The target was glutathione S-transferase D7-like, from Thripinae.

Target sequence: MAPIVYVDCMSPCSQSVALLQRAVPGLEAVTLTNVKLADGDCMKPEFVKKFPMHAVPALEDDGFYLWESHAICPYLMAAYAKDDKLYPKNDHKKRAKVDQWLHFSNSILYVRLRDMSEPIWRQQTKTVPDAKKERVAAALTDMETMMGNNKWLCGDEMTLADICAVCEVNASTALFGDISQFKVVTAWVERCRAAMAGFDDIVTKGNEGYKAALKFMMSS

Starting minibinder sequence: MEFIERFREKDDDTDDADDDDDYLEFIKNLRKAYLEVRKKGDEPDPDDPDAVEVAPAFDQFIRIMAGS

A model of the two together, with the target as the first chain:
Amino acid sequence: MAPIVYVDCMSPCSQSVALLQRAVPGLEAVTLTNVKLADGDCMKPEFVKKFPMHAVPALEDDGFYLWESHAICPYLMAAYAKDDKLYPKNDHKKRAKVDQWLHFSNSILYVRLRDMSEPIWRQQTKTVPDAKKERVAAALTDMETMMGNNKWLCGDEMTLADICAVCEVNASTALFGDISQFKVVTAWVERCRAAMAGFDDIVTKGNEGYKAALKFMMSS
Amino acid sequence: MEFIERFREKDDDTDDADDDDDYLEFIKNLRKAYLEVRKKGDEPDPDDPDAVEVAPAFDQFIRIMAGS
């Protein structure tokens, strides 16, 4: 009946779905359900059968199943959004620019963030090599180059690209550390915070938990 | 019996005003259990429920944190 997105508030890519829901009329029809390991929900055979990747965010919509935040967000825009401002359906060039940034966000930026964090989550190491931090710095530098003088990633107007990328850039501070050296990116993050409804409740608070969990995983 | 139930708070009937703190405490206890299982190494002992259930639960936790 109503679409469900399974999320975790500490997951940066789940934060993108929550942030999009606050931003777009029509997406209040979406139910966000926190997945809690303590309740056993994600280990149940029914859930595993629907979502074999075992990851969040994960969408269920009346027998249709989808994972990947960068697929889920476009799906929600197409199926439930009452306006298309963040992902214009009839402007093919702008849509292609949003898609280009979604690919950068997912396949370059988040991959490099996960390369730092996953060995820590797996308890294989408690430190991040400088080489991995340098790859994240390179991605942030590339963001600044591609943004140039743009107010938003795609130009003068906020798009889905900003919603998805800002959650990951904010999460980078957990292991990369202070990003203030990236003046264009930092100014853009502050612009997102000022413009996006629920940013502090979703992204700032979620990132505090994310940082606390990683700090704990790095302790003795 | 579900391994995860071992790590819930003692009073499951309480209002969950501090769900984030409870979740972090669950993660702490799960990590501790996982590290004890890893010290034992090798093949799971089917008579030890920690050896059979802890590693899959920890892998699920990792996939939630690392999900894209």
């Amino acid at each position: 009946m109503a679409p469900i997105v399974y999320v975790d508030c500490m997951s940066p890519c789940s934060q993108s779905v929550a942030l999009l829901q606050r931003a777009v009329p029509g997406l209040e029809a979406v139910t966000l359900t926190n997945v809690k390991l303590a309740d056993g929900d994600c280990m149940k055979p029914e859930f595993v059968k629907k979502f074999p990747m075992h990851a969040v965010p994960a969408l269920e919509d009346d027998g249709f199943y989808l994972w990947e935040s960068h697929a889920i967000c476009p799906y929600l825009m197409a199926a439930y959004a009452k306006d298309d401002k963040l992902y214009p359906k009839n402007d093919h060039k702008k849509r292609a620019k949003v898609d280009q940034w979604l690919h950068f966000s997912n396949s370059i930026l988040y991959v490099r963030l996960r390369d730092m964090s996953e060995p820590i989550w797996r308890q294989q190491t408690k430190t991040v090599p400088d080489a991995k931090k340098e790859r994240v710095a390179a991605a942030l530098t590339d963001m600044e180059t591609m943004m140039g003088n743009n107010k938003w990633l795609c130009g003068d107007e906020m798009t889905l690209a900003d919603i998805c990328a800002v959650c990951e850039v904010n999460a980078s501070t957990a292991l990369f550390g202070d990003i203030s050296q990236f003046k264009v990116v930092t100014a853009w993050v502050e612009r997102c915070r000022a413009a996006m409804a629920g940013f502090d409740d979703i992204v700032t608070k979620g990132n505090e938990g994310y940082k606390a969990a990683l700090k704990f995983m790095m302790s003795s | 019996m579900e391994f995860i139930e071992r790590f819930r708070e003692k009073d499951d009937d309480t209002d969950d005003a501090d769900d984030d703190d409870d979740y972090l405490e669950f993660i702490k206890n799960l990590r501790k259990a996982y590290l004890e299982v890893r010290k034992k190494g090798d093949e799971p002992d089917p008579d030890d429920p920690d050896a059979v259930e802890v590693a899959p639960a920890f892998d699920q936790f990792i996939r939630i944190m690392a999900g894209s």

All structures and binding outcomes described here were computed, not measured.

## Round 1: I64E/S68F

In the starting design, the first reference, I64 on helix 3 lay against target D8, L37 and V56. The binder's terminal S68 hydrogen-bonded to target E68 and S69 and touched Y110.

The predicted interaction between the target and the I64E/S68F variant suffered badly, and the reference was kept. The variant could not be placed reliably. A carboxylate beside target D8 and hydrophobic side chains was probably costly, though losing the serine hydroxyl may also have mattered.

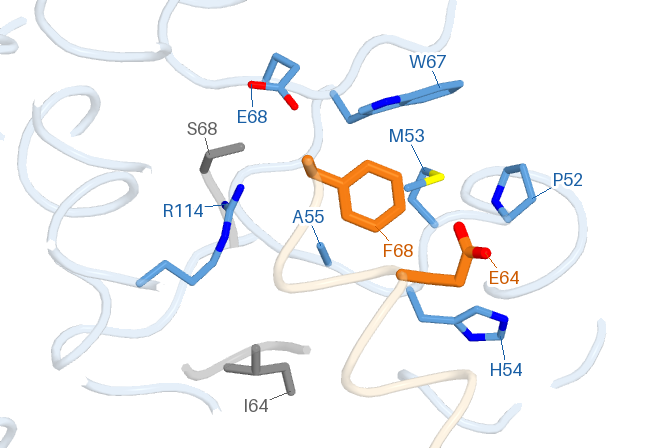
I64E/S68F laid onto the earlier pose near target H54, W67, E68 and R114, with old side chains gray, new ones orange and target residues blue. In every panel, a dashed line is a polar contact in that particular model; the text counts only contacts that most of the models share.

## Round 2: A57I/D59G

On helix 3, A57 grazed target L37 and M43, while D59 formed a salt bridge with target R122.

With A57I/D59G, modelled binding deteriorated sharply versus the reference, and both substitutions were dropped. No trustworthy complex emerged. Glycine cannot form the salt bridge and tends to destabilize helices, making it the likelier cause.

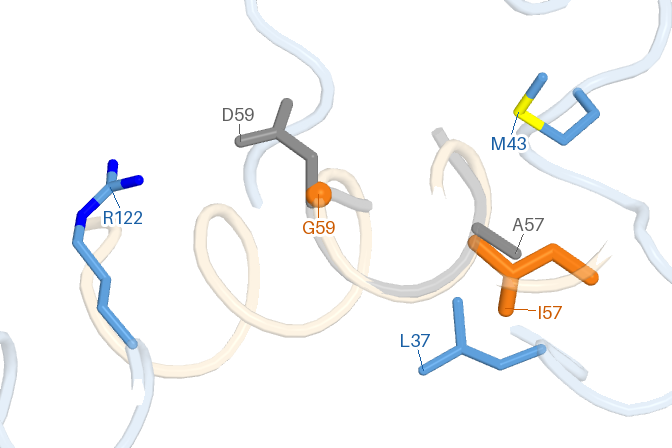
A57I/D59G beside target L37, M43 and R122.

## Round 3: D18P/I62V

The binder's loop residue D18 had no lasting target contact, while I62 on helix 3 rested on target W121 and R122.

Introducing D18P/I62V raised predicted binding, and the variant became the reference. V62 kept the same partners, and P18 stayed free of the target. Valine may have fitted more comfortably, or proline may have stiffened the loop; the contacts did not settle which.

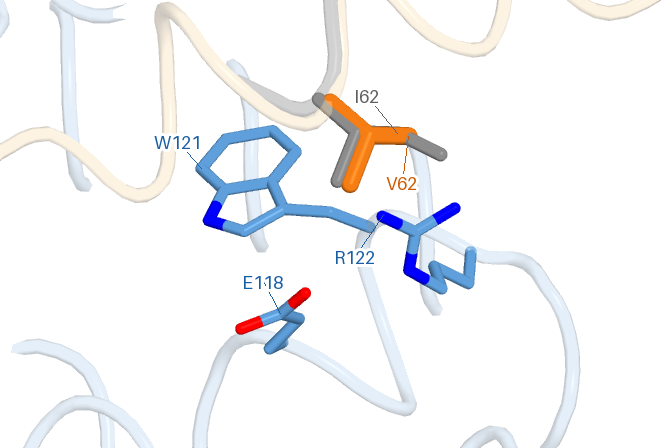
I62V near target E118, W121 and R122.

## Round 4: M1Q/R31F

The binder's M1 made no persistent contact. R31 on helix 2 lay against target Q123, F216 and M217, hydrogen-bonding to Q123 and the F216 and S219 backbones, close to the like-charged K126.

Here M1Q/R31F kept computed binding roughly steady and was not adopted. Q1 remained unengaged, while F31 touched target Q123, F216, M217 and S220. Aromatic packing and relief from charge repulsion may have offset the lost hydrogen bonds.

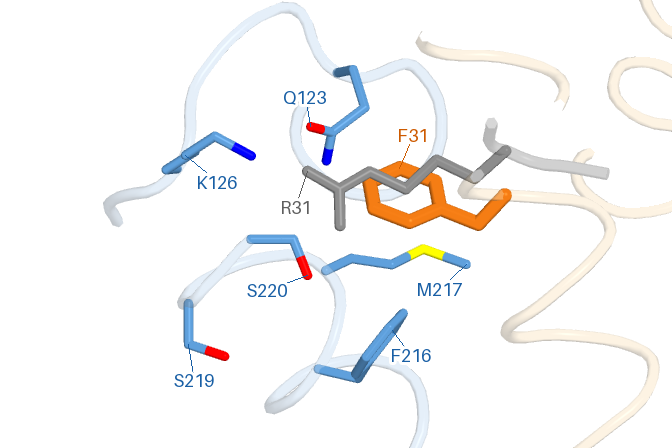
R31F among target Q123, K126, F216 and M217.

## Round 5: R38V/M65H

R38 on helix 2 touched target Q123 and hydrogen-bonded to its backbone. M65 on helix 3 nestled against target M10 and W121.

As a result of R38V/M65H, much predicted affinity was lost, and the reference stood. The binding geometry became uncertain. Polar, rigid histidine plausibly suited this greasy patch less than flexible methionine, while valine could not replace arginine's hydrogen bond.

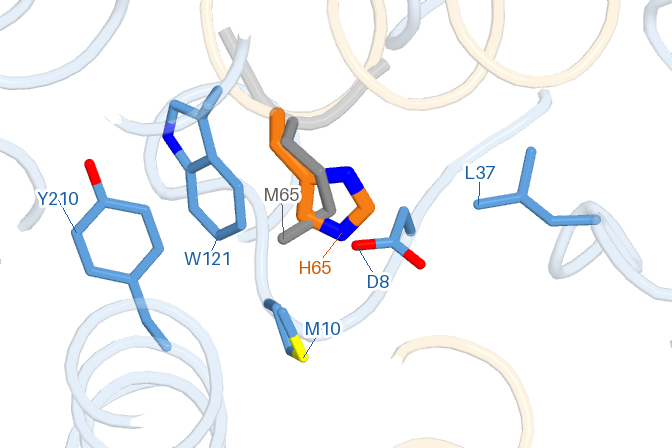
M65H near target M10, L37, W121 and Y210.

## Round 6: D20L/Q60S

D20 on helix 2 had no stable partner. Q60 on helix 3 touched target L37, C42, M43 and H54, hydrogen-bonding to H54 and the C42 backbone.

The modelled interaction benefited from D20L/Q60S, which entered the reference. L20 settled against target G209, S60 made only glancing contacts, and binder D15 gained backbone hydrogen bonding with target N34. The new packing and loop contacts may have outweighed glutamine's lost bonds.

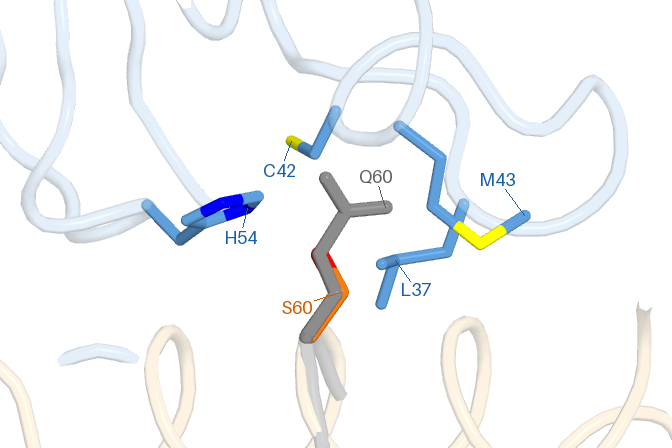
Q60S beside target L37, C42, M43 and H54.

## Round 7: S60Q/A66M

On helix 3, S60 skimmed target L37, C42, M43 and H54. Binder A66 touched target R114 and E118, and its backbone hydrogen-bonded to Y110.

With S60Q/A66M, predicted binding held about steady versus the reference, which was retained. Q60 regained its bond to target H54, and M66 kept the backbone bond to target Y110. Unless the substitutions cancelled out, this suggested that D20L had driven the previous gain.

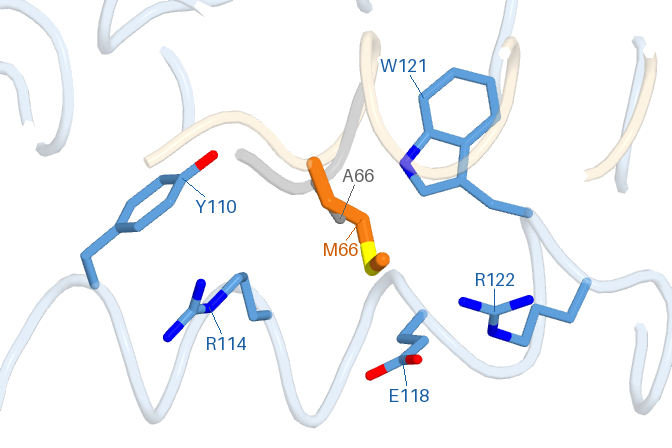
A66M near target Y110, R114 and E118.

## Round 8: D16T/F26R

The binder's loop residue D16 brushed target N34, and F26 on helix 2 covered target L37 and A38.

Introducing D16T/F26R lowered computed binding, so neither was kept. T16 still only brushed target N34. R26 formed a salt bridge with target D39 but approached the positive K36, and binder D15 lost its hold on target T33 and N34. The salt bridge apparently could not repay the lost hydrophobic packing and loop contacts.

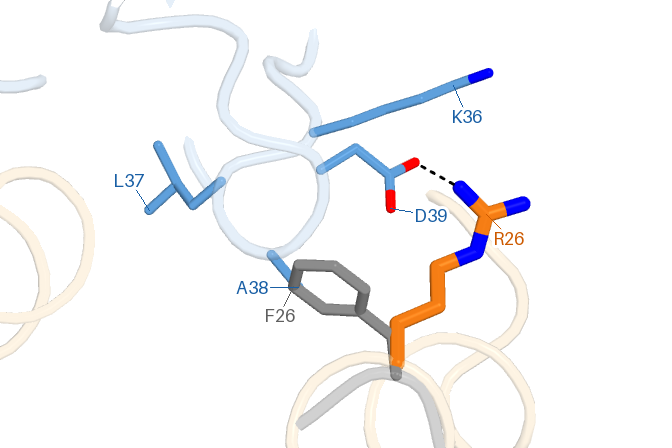
F26R beside target K36, L37, A38 and D39.

## Round 9: R63M/A66S

On helix 3, R63 leaned on target H54 near the like-charged R122, while A66 contacted target Y110, R114 and E118.

Here R63M/A66S left predicted binding about level, and the reference was unchanged. M63 touched target H54 and A55, and S66 added a backbone hydrogen bond to target R114. Both positions seemed tolerant, perhaps because their main contacts survived.

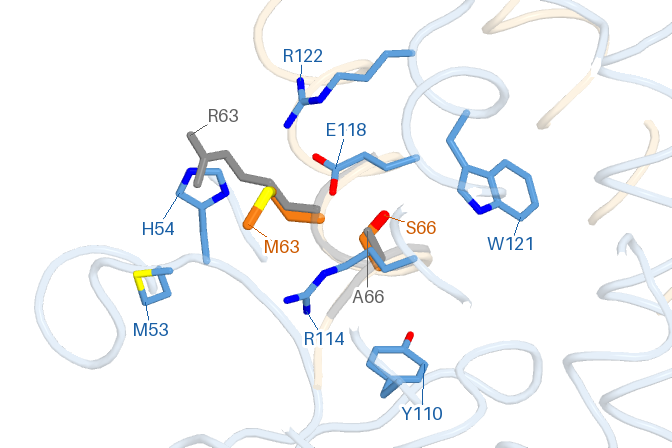
R63M/A66S near target H54, Y110, R114 and R122.

## Round 10: R8Y/A57W

R8 on helix 1 scarcely reached target A38 and D39, and A57 on helix 3 touched target M43.

As a result of R8Y/A57W, modelled affinity was neither clearly gained nor lost, and the pair was set aside. Y8 met target A38, while W57 spread over target A38, G40 and M43. Position 57 evidently had room for bulk, which pointed further toward D59G as the problem in round 2.

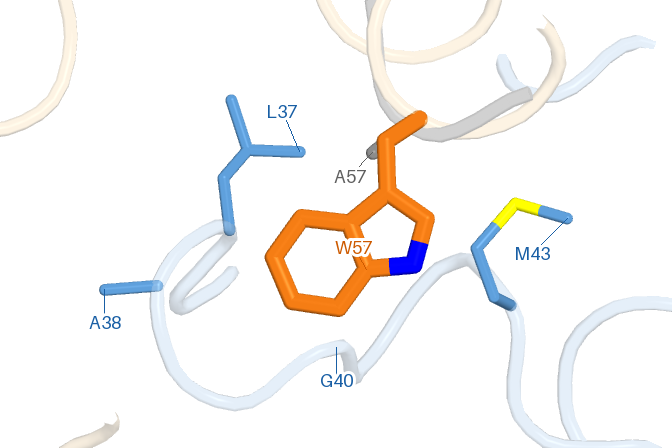
A57W beside target A38, G40 and M43.

## Round 11: D11T/P56Y

D11 on helix 1 had no regular target contact, and P56 on helix 3 only grazed target M43.

The predicted interaction between the target and the D11T/P56Y variant benefited, making it the reference. T11 stayed unengaged, whereas Y56 lay against target M43 and H54. The ring probably added useful packing, although effects of either substitution on the binder's own fold could not be excluded.

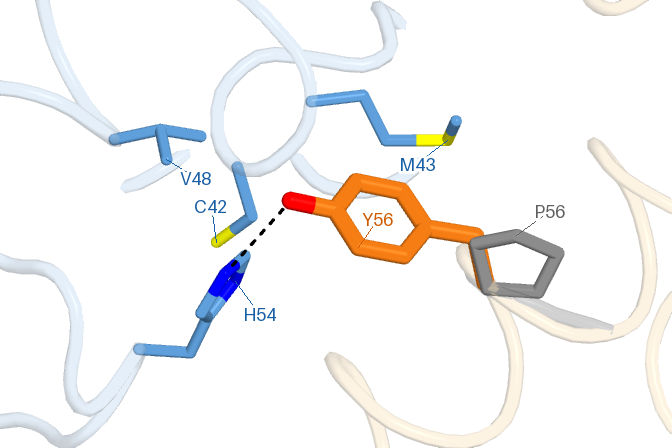
P56Y near target C42, M43, V48 and H54.

## Round 12: D16R/F61Y

The backbone of binder D16 now hydrogen-bonded to target K36. F61 on helix 3 sat against target L37 and W121.

With D16R/F61Y, computed binding deteriorated versus the reference, and the pair was discarded. R16 lost the backbone bond and merely brushed target N34, while Y61 touched target L37, W121 and M217. A hydroxyl in such nonpolar surroundings may have been costly, as may a positive charge near target K36.

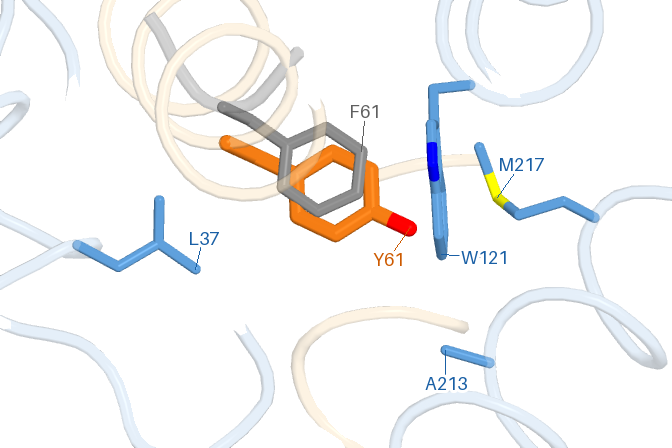
F61Y among target L37, W121, A213 and M217.

## Round 13: F26Y/R38S

On helix 2, F26 rested on target L37 and A38, while R38 held target Q123 through packing and a hydrogen bond.

Introducing F26Y/R38S lowered predicted binding, leaving the reference in place. Y26 kept its packing and added a hydrogen bond to the target L37 backbone, but S38 lost touch with the target. That lost anchor was a plausible cause, though burying the tyrosine hydroxyl could have contributed.

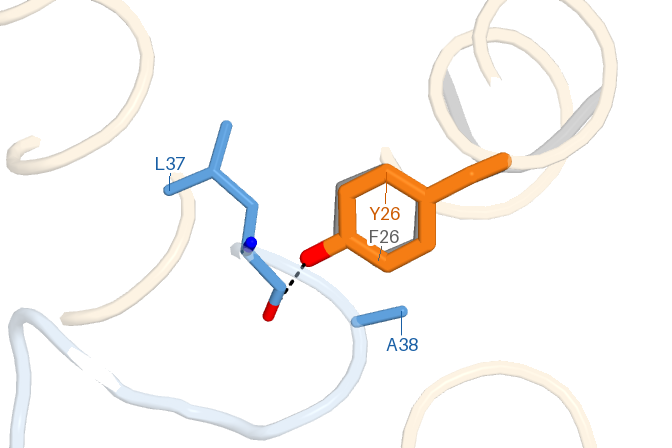
F26Y beside target L37 and A38.

## Round 14: Y23E/V62E

Y23 on helix 2 hydrogen-bonded to target D8 and also touched C9, M10 and L37. V62 on helix 3 lay against target W121 and R122.

Here Y23E/V62E lowered modelled binding and was not carried forward. E62 gained a salt bridge with target R122, and E23 bonded to the target L37 and A38 backbones. However, E23 sat near the negative target D8, and that repulsion, together with the lost aromatic packing, probably outweighed the new bonds.

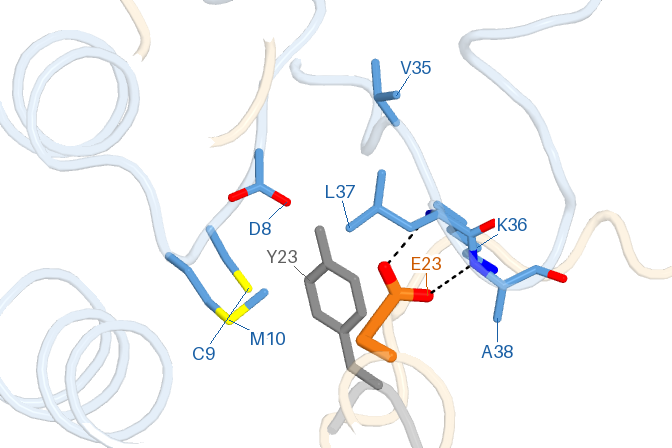
Y23E near target D8, C9, M10, K36 and L37.

## Round 15: D12K/A57L

D12 on helix 1 lay near the like-charged target D39, and A57 on helix 3 lightly touched target M43.

As a result of D12K/A57L, predicted affinity was gained, and the variant became the reference. K12 only grazed target K36, L57 met target A38, and binder D15 formed a salt bridge with target K36. Removing a repulsion and adding hydrophobic contact may both have helped.

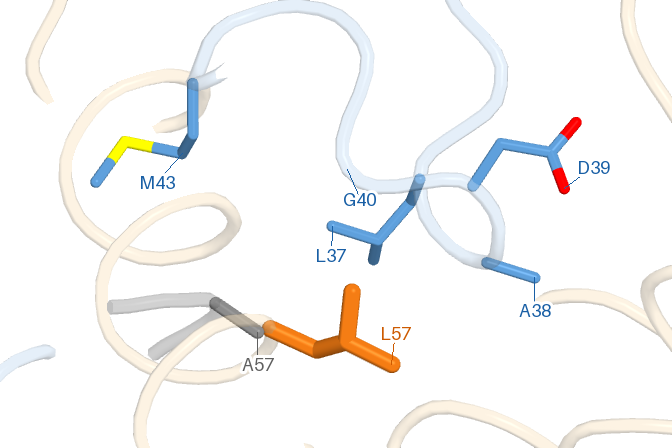
A57L beside target A38, D39 and M43.

## What the predictions favored

The best design carried D11T/D12K/D18P/D20L/P56Y/A57L/Q60S/I62V and was predicted to bind far better than the start.

Final sequence: MEFIERFREKTKDTDDAPDLDDYLEFIKNLRKAYLEVRKKGDEPDPDDPDAVEVAYLFDSFVRIMAGS

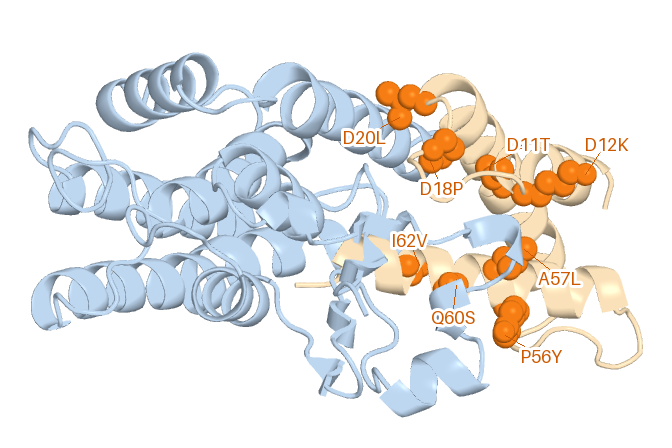
The final complex, with the target pale blue, the binder pale orange and side chains that differ from the start as orange spheres.

The predictions favored a hydrophobic center, with binder F26, F61, V62, I64 and M65 covering the surface around target M10, L37, A38, V56 and W121. Polar anchors surrounded it: binder Y23 to target D8, binder R38 to target Q123, and binder D59 to target R122. At the edges, gains accompanied leucine at binder positions 20 and 57, tyrosine at 56, and removal of the acid at 12. Binder positions 8, 31, 60, 63 and 66 appeared more forgiving.

Because substitutions came in pairs, individual effects remained inferences. Still, the predictions argued against acids near target D8, charged or more polar replacements at binder positions 26, 61, 64 and 65, and shortening binder R38 or D59. They favored preserving hydrophobic packing over trading it for new salt bridges or hydrogen bonds.